The starting design is a helical minibinder against a Notch homolog, neurogenic locus notch homolog protein 1-like, from Amniota.

Target sequence: NLVRWCDSSPCKNGGKCWQTSNHYRCECPSGWTGLYCDVPNVSCEVAARRQGLDVARLCRNSGLCVDRGNTHFCHCQPGYTGSYCEEQVDECSPNPCQNGATCTDYLGGYSCECVAGYHGRNCSEEIKECLSHPCQNGGTCIDLLNTYKCSCPRGTQ

Starting binder: RKKFDFSDEELRFMFKNDFQEYMRRIGRRGTSEMMEEMFEEFKKIDFENFDEYYKKFLKIMEKFLSQ

In silico complex, binder last:
Amino acid sequence: NLVRWCDSSPCKNGGKCWQTSNHYRCECPSGWTGLYCDVPNVSCEVAARRQGLDVARLCRNSGLCVDRGNTHFCHCQPGYTGSYCEEQVDECSPNPCQNGATCTDYLGGYSCECVAGYHGRNCSEEIKECLSHPCQNGGTCIDLLNTYKCSCPRGTQ
Amino acid sequence: RKKFDFSDEELRFMFKNDFQEYMRRIGRRGTSEMMEEMFEEFKKIDFENFDEYYKKFLKIMEKFLSQ
């Protein structure tokens, strides 16, 4: 099924949205740029004045506006995105954590709390307890979920 | 010569931010490995202004996501 990105009208100011099954893009009219056609081709100062803002506040969330050519862009702080840094990135959407782990979103990052038996950044790796060679006295190690079992060879204690 | 005074570091920062936003928008997890591979292709194309930056960025996204 075709994902309907263009139905949310992501391209602003008369931009034309094109999509396929796996990507989209905006075709911006003259005078506009940005991923969403929401950045006018003017300086930071002019753009801020149009919004009734100091230039220092044009880019939200402490972003820095930089003039380039006949337009501008915002350098956003970690954890923020959007043409004017107006969106907060949710690092847990889509959820990077696997195997039933709980994702906690932090500004500019995330963490996964793994359920028993799993580890790794995204809890995608099953713990192989036998790799630590936990059995002593020559016992054979058998991996189990979240534990291990030692099988004693014949003739040993 | 480039008409922008962007260093490679600035371009990487911009590309990373736009990549993360784009992947978020389409609901897909973008890994650092994916981003770096795409950025290396992105760097091979010269451009002269911001309009060319976004056209080049979108071309790279289209190329990789159509696979």

The binder leans mainly on helices 1 and 3. Its Asp18, Glu21, Tyr54 and Phe57 gather around target Leu35, while its Tyr22, Arg25 and Ile26 lie against target Tyr24. Toward the N-terminus, binder Phe6 and Met14 meet target Phe73, and binder Glu10 forms a salt bridge with target Arg68. All structures and binding outcomes here come from computation, not experiment. Changes always refer to the binder, and each variant is compared with the incumbent, the best design so far.

## Variant 1: F4M/E21H/K55E

Swap in F4M/E21H/K55E and the predicted result is a much stronger binder. Glu21 in helix 1 hydrogen-bonds to target Tyr36 and Thr81. His21 keeps the Tyr36 bond and adds one to target Glu87, plausibly an easier neighbor for histidine than for another acid. Binder Arg25 also picks up a salt bridge to Glu87.

In helix 3, Lys55 has no lasting contact, whereas Glu55 pairs with the target's Arg25. Met4, in the N-terminal loop, only grazes target Arg68. Better charge matching may explain the gain, but no single change can take the credit. All three carry forward.

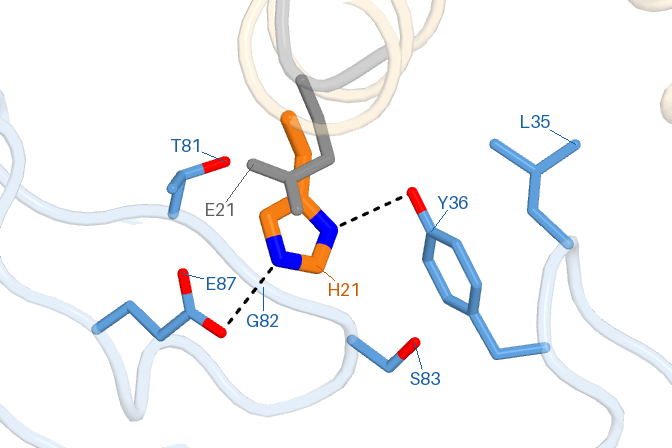
E21H, with the old side chain in gray, the new one in orange and target residues in blue, including Tyr36, Thr81 and Glu87. Dashes in these pictures mark polar contacts in a single prediction; the text follows the consensus of the predictions, so the two can differ.

## Variant 2: Y22M/K59L/L65Q

In the Y22M/K59L/L65Q variant, the binder's modelled hold on the target is weaker. Tyr22 hydrogen-bonds to target His23 and the Tyr24 backbone, bonds that Met22 gives up for a light touch on Tyr24 and Tyr36. At the end of helix 3, Gln65 loses Leu65's snug contact with target Asn22 and His23. Position 59 stays off the interface, so the other losses are likelier causes. The incumbent stands.

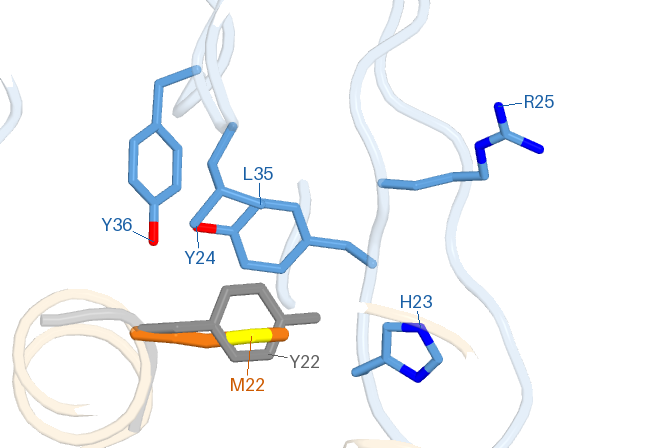
Y22M beside target His23, Tyr24, Leu35 and Tyr36.

## Variant 3: E62K

For E62K, the model expects binding to fall sharply. Glu62 in helix 3 rests against target His23, and with lysine there the complex has no reliable placement. A positive charge may be unwelcome near target His23 and Arg25, though no new contacts can confirm that. Glu62 stays.

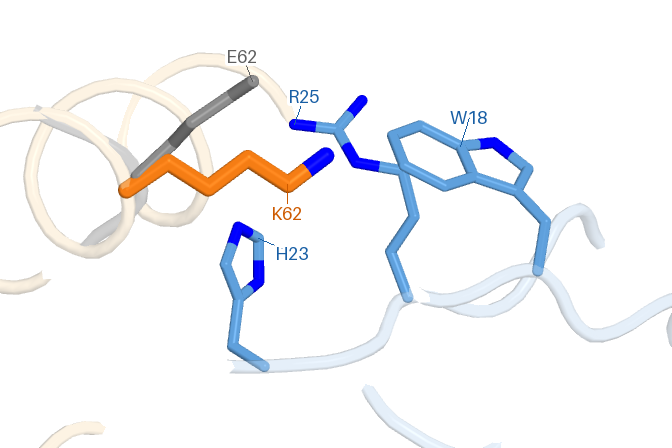
E62K, with the variant overlaid on the earlier design's pose, near target Trp18, His23 and Arg25.

## Variant 4: D5G/F13I/L58F

The D5G/F13I/L58F combination seems to do little to predicted binding. Gly5 loses Asp5's backbone hydrogen bond to target Arg68. Ile13 keeps Phe13's contact with target His75 but not with Cys76, and Phe58 covers target Arg25 and Leu35 as Leu58 does. The changes could each be neutral or could cancel out. None is kept here.

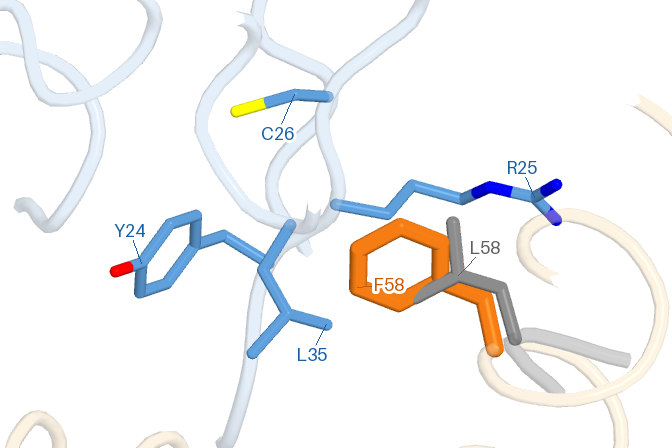
L58F beside target Tyr24, Arg25, Cys26 and Leu35.

## Variant 5: D18E/F57D

Judged against the incumbent, the D18E/F57D variant's computed hold is far looser. Asp18 and Phe57 flank target Leu35 from helices 1 and 3, and the variant finds no dependable pose. Trading an aromatic ring for a charge beside a leucine is the obvious suspect, although the longer Glu18 may contribute. Both changes are dropped.

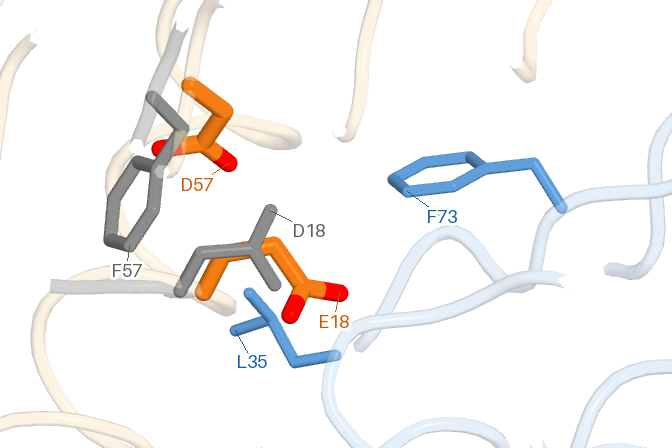
D18E and F57D with target Leu35 and Phe73.

## Variant 6: Y22H

Swap in Y22H and the design is predicted to bind more strongly. His22 retains Tyr22's hydrogen bonds to target His23 and the Tyr24 backbone and adds one to Tyr36. It also moves its packing from target His23 and Leu35 to Tyr24 and Tyr36. A compact ring that can both donate and accept hydrogen bonds appears to suit this site, offering polar contacts that methionine did not. This becomes the incumbent.

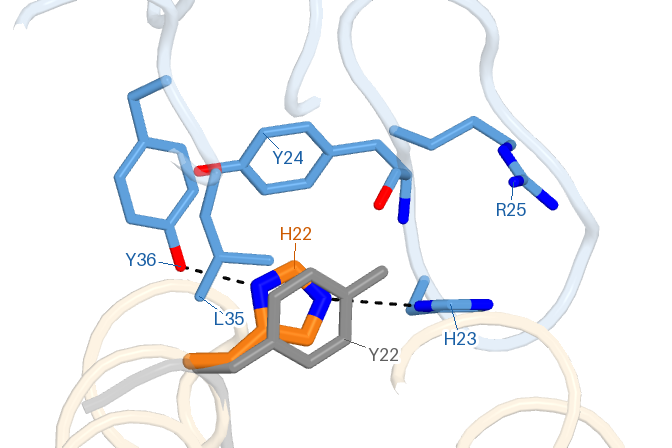
Y22H among target His23, Tyr24, Leu35 and Tyr36.

## Variant 7: R25V/D51Q

In the R25V/D51Q variant, the predicted hold is much weaker. Binder Arg25 lies along target Tyr24 and Tyr36 and forms salt bridges with Glu86 and Glu87. Short, uncharged Val25 keeps only the Tyr36 contact, and neighboring His21 loses its bond to target Glu87. Gln51 gives up just a faint touch on target Thr33, so the arginine is probably the larger loss. Neither change is kept.

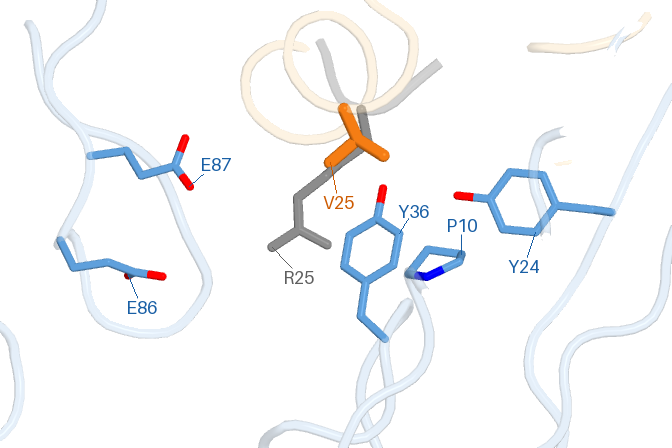
R25V near target Tyr24, Tyr36, Glu86 and Glu87.

## Variant 8: F13Y

For F13Y, the model expects binding to hold. The ring still sits against target His75, and Tyr13 hydrogen-bonds to the target's Cys76 backbone. Meanwhile binder Asn17 loses its bond to the target's Gly82 backbone, which may offset the gain. Phe13 stays.

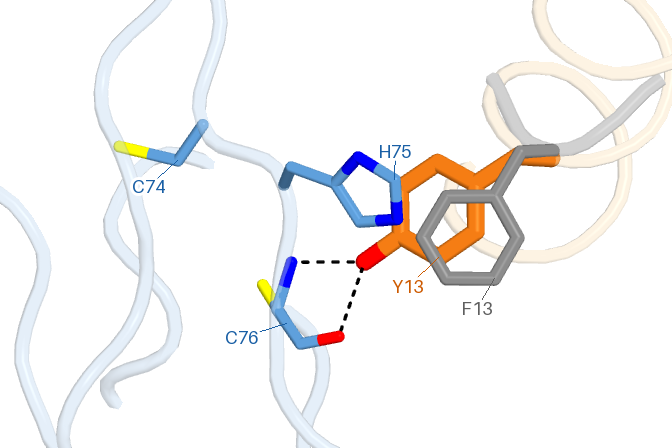
F13Y beside target Cys74, His75 and Cys76.

## Variant 9: Y54T

The Y54T change seems to make no real difference in the model. Tyr54 in helix 3 covers target Gly34 and Leu35, while the smaller Thr54 only brushes Leu35. Binder Arg29 gains a salt bridge to target Glu91, so either the ring is dispensable or its loss is compensated. The incumbent is unchanged.

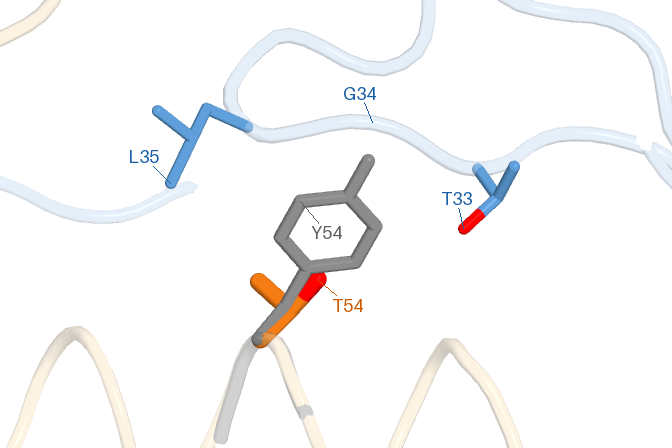
Y54T next to target Thr33, Gly34 and Leu35.

## Variant 10: F13Y/N17L/L65G

Judged against the incumbent, F13Y/N17L/L65G has a far looser predicted hold, with no trustworthy pose. Asn17 in helix 1 hydrogen-bonds to target Thr81 and the Gly82 backbone, which a leucine side chain cannot do. Gly65 removes the side chain that meets target Asn22 and His23. Since F13Y is tolerated alone, suspicion falls on these other changes, without separating them. The set is discarded.

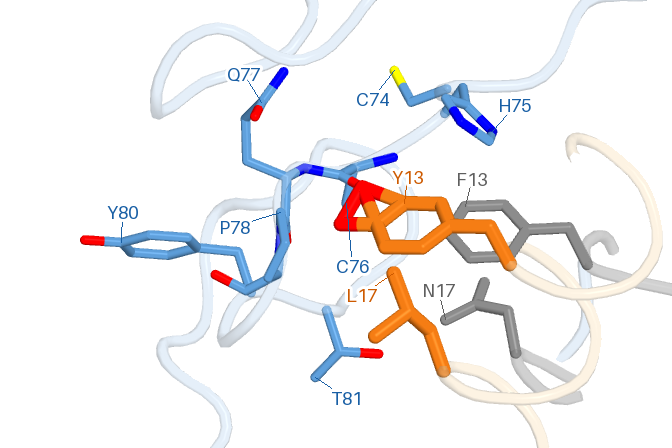
N17L and F13Y near target His75, Cys76, Tyr80 and Thr81.

## Variant 11: I26F

Swap in I26F and the model gives a much weaker binder. Ile26, late in helix 1, nestles against target Trp5, His23 and Tyr24. Phe26 still reaches Trp5 and Tyr24 but loses His23, and binder His22 loses its hydrogen bonds to target His23 and Tyr24. The larger ring probably crowds the site and displaces its neighbor. Ile26 stays.

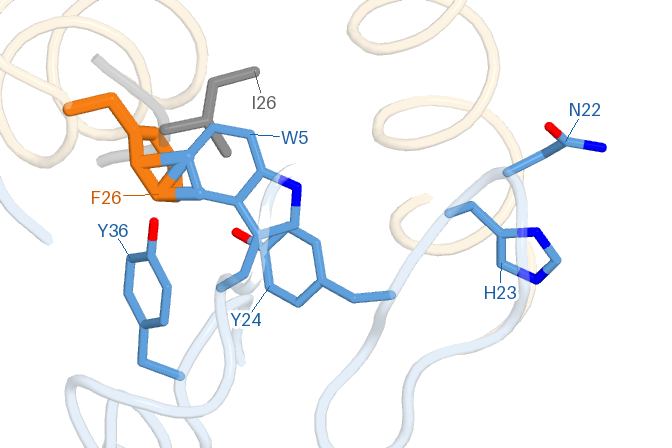
I26F against target Trp5, His23 and Tyr24.

## Variant 12: H21K/L58K

In the H21K/L58K variant, the computed hold is far weaker. Lys21 makes salt bridges to target Asp38 and Glu86 but gives up His21's bonds to Thr81 and Glu87. Lys58 bonds to the target's Cys26 backbone, yet loses Leu58's contact with His23 and Leu35 and puts a positive charge by target Arg25. Binder His22 also loses its bond to target His23. The new salt bridges apparently cannot pay for the poorer fit, and neither lysine is kept.

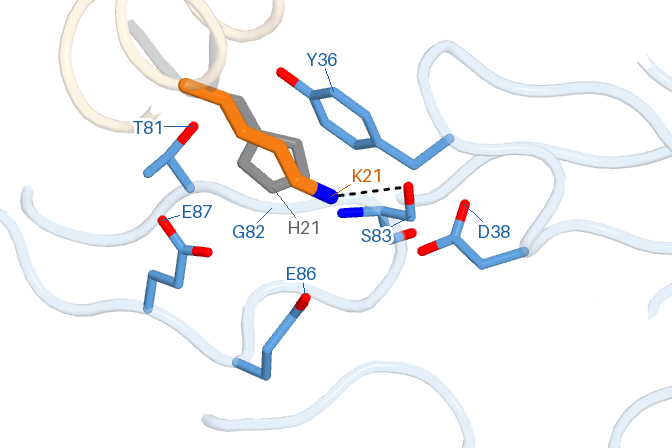
H21K with target Tyr36, Asp38, Thr81, Glu86 and Glu87.

## Variant 13: R25E/F50Y/Y54F

For R25E/F50Y/Y54F, the model expects binding to drop steeply. Glu25 still lies against target Tyr24 and Tyr36, but Arg25's salt bridges give way to a like-charge approach to target Glu87. The helix 3 changes look milder: Tyr50 keeps target Thr71 and trades Arg68 for Phe73, while Phe54 keeps Tyr54's contacts. Charge reversal is the likeliest cause, though it is not isolated. The incumbent stands.

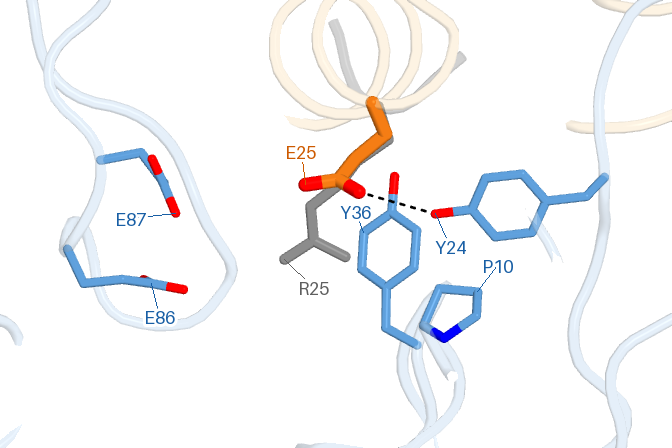
R25E near target Tyr24, Tyr36, Glu86 and Glu87.

## Variant 14: F6E

The F6E change seems to leave predicted binding where it is. Phe6, in the N-terminal loop, touches target Arg68 and Phe73, and Glu6 makes no lasting contact at all. That suggests this edge of the interface bears little load. With nothing gained, Phe6 stays.

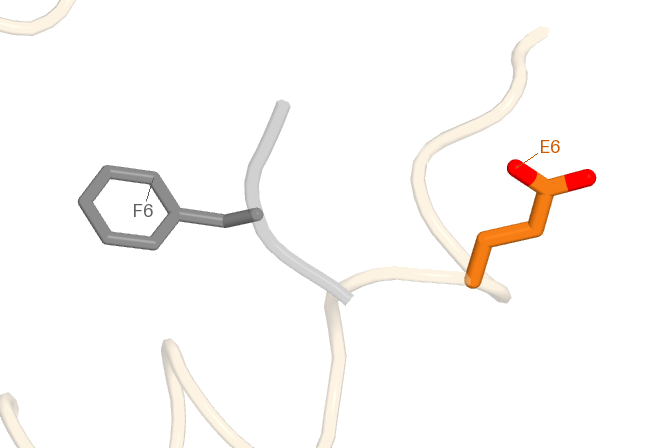
F6E, with the old binder overlaid on the new pose and no target residue close enough to draw.

## Variant 15: M14A/R25Y

Judged against the incumbent, the M14A/R25Y variant's modelled hold is much looser, and its placement is uncertain. Ala14 lacks the length that lets Met14 reach target Phe73, and Tyr25 cannot replace Arg25's salt bridges to target Glu86 and Glu87. Every replacement of binder Arg25 has fared badly, though always alongside another change. Both changes are dropped.

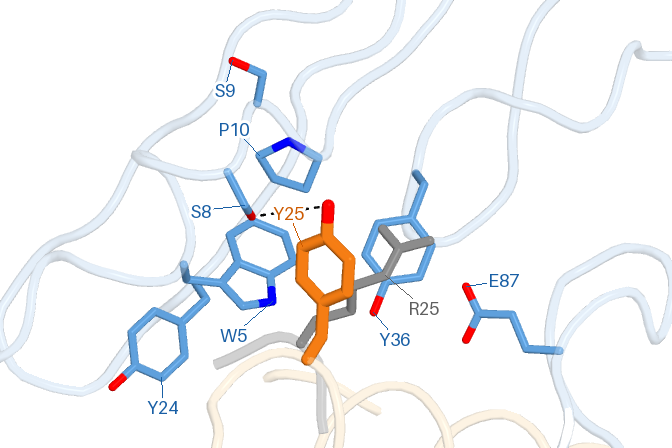
R25Y with target Trp5, Tyr24, Tyr36 and Glu87.

## Variant 16: D5G/L58F

Swap in D5G/L58F and the binder is expected to be stronger. Gly5 skims target Arg68 just as Asp5 does, and Phe58 meets the same target residues as Leu58: His23, Arg25 and Leu35. Nearby, binder His21 gains contact with target Leu35, and binder Glu62 with target Thr20.

The larger ring may fill the site better, but the contacts don't settle which change helps. The same pair was neutral in variant 4, which also carried F13I and still had Tyr22, so context appears to matter. Both changes carry forward.

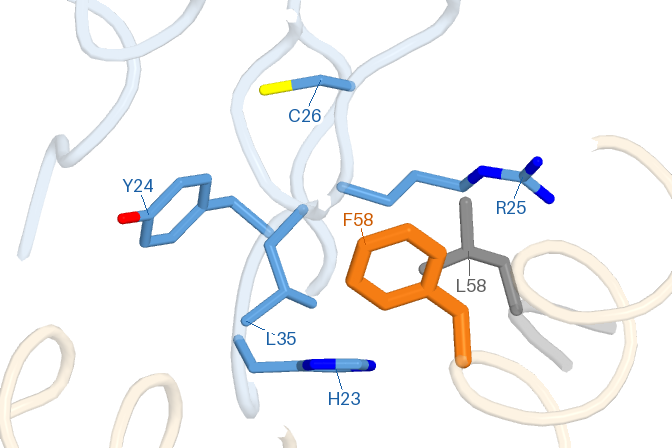
L58F against target His23, Arg25 and Leu35.

## The resulting design

The best design overall carries F4M/D5G/E21H/Y22H/K55E/L58F. It has a confidently modelled interface and is predicted to bind far better than the start.

Final binder: RKKMGFSDEELRFMFKNDFQHHMRRIGRRGTSEMMEEMFEEFKKIDFENFDEYYEKFFKIMEKFLSQ

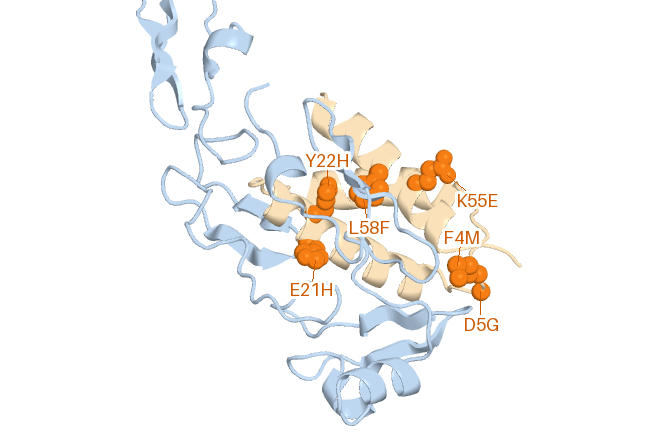
The whole final complex, with the target in pale blue, the binder in pale orange and side chains that differ from the start as orange spheres.

## What this target wants

The predictions favor an interface centered on target His23, Tyr24, Leu35, Tyr36 and Glu87. On binder helix 1, that means compact hydrogen-bonding rings at His21 and His22, a long positive side chain at Arg25, and a moderately sized hydrophobe at Ile26. On helix 3, they favor hydrophobic cover for target Leu35 from Phe57 and Phe58, with Glu62 beside target His23.

Binder Met14, Asn17 and Leu65 look worth preserving, though that evidence comes only from combined changes. Glu55 arrives with a large predicted gain, but its salt bridge is not among the final contacts. Binder positions 6, 13 and 54 tolerate the substitutions tried.

The clearest things to avoid in the binder are lysine at 62 and phenylalanine at 26, each predicted to be very costly alone. The combined variants also argue against removing the positive charge at 25, putting lysine at 21, or placing charges at 57 or 58.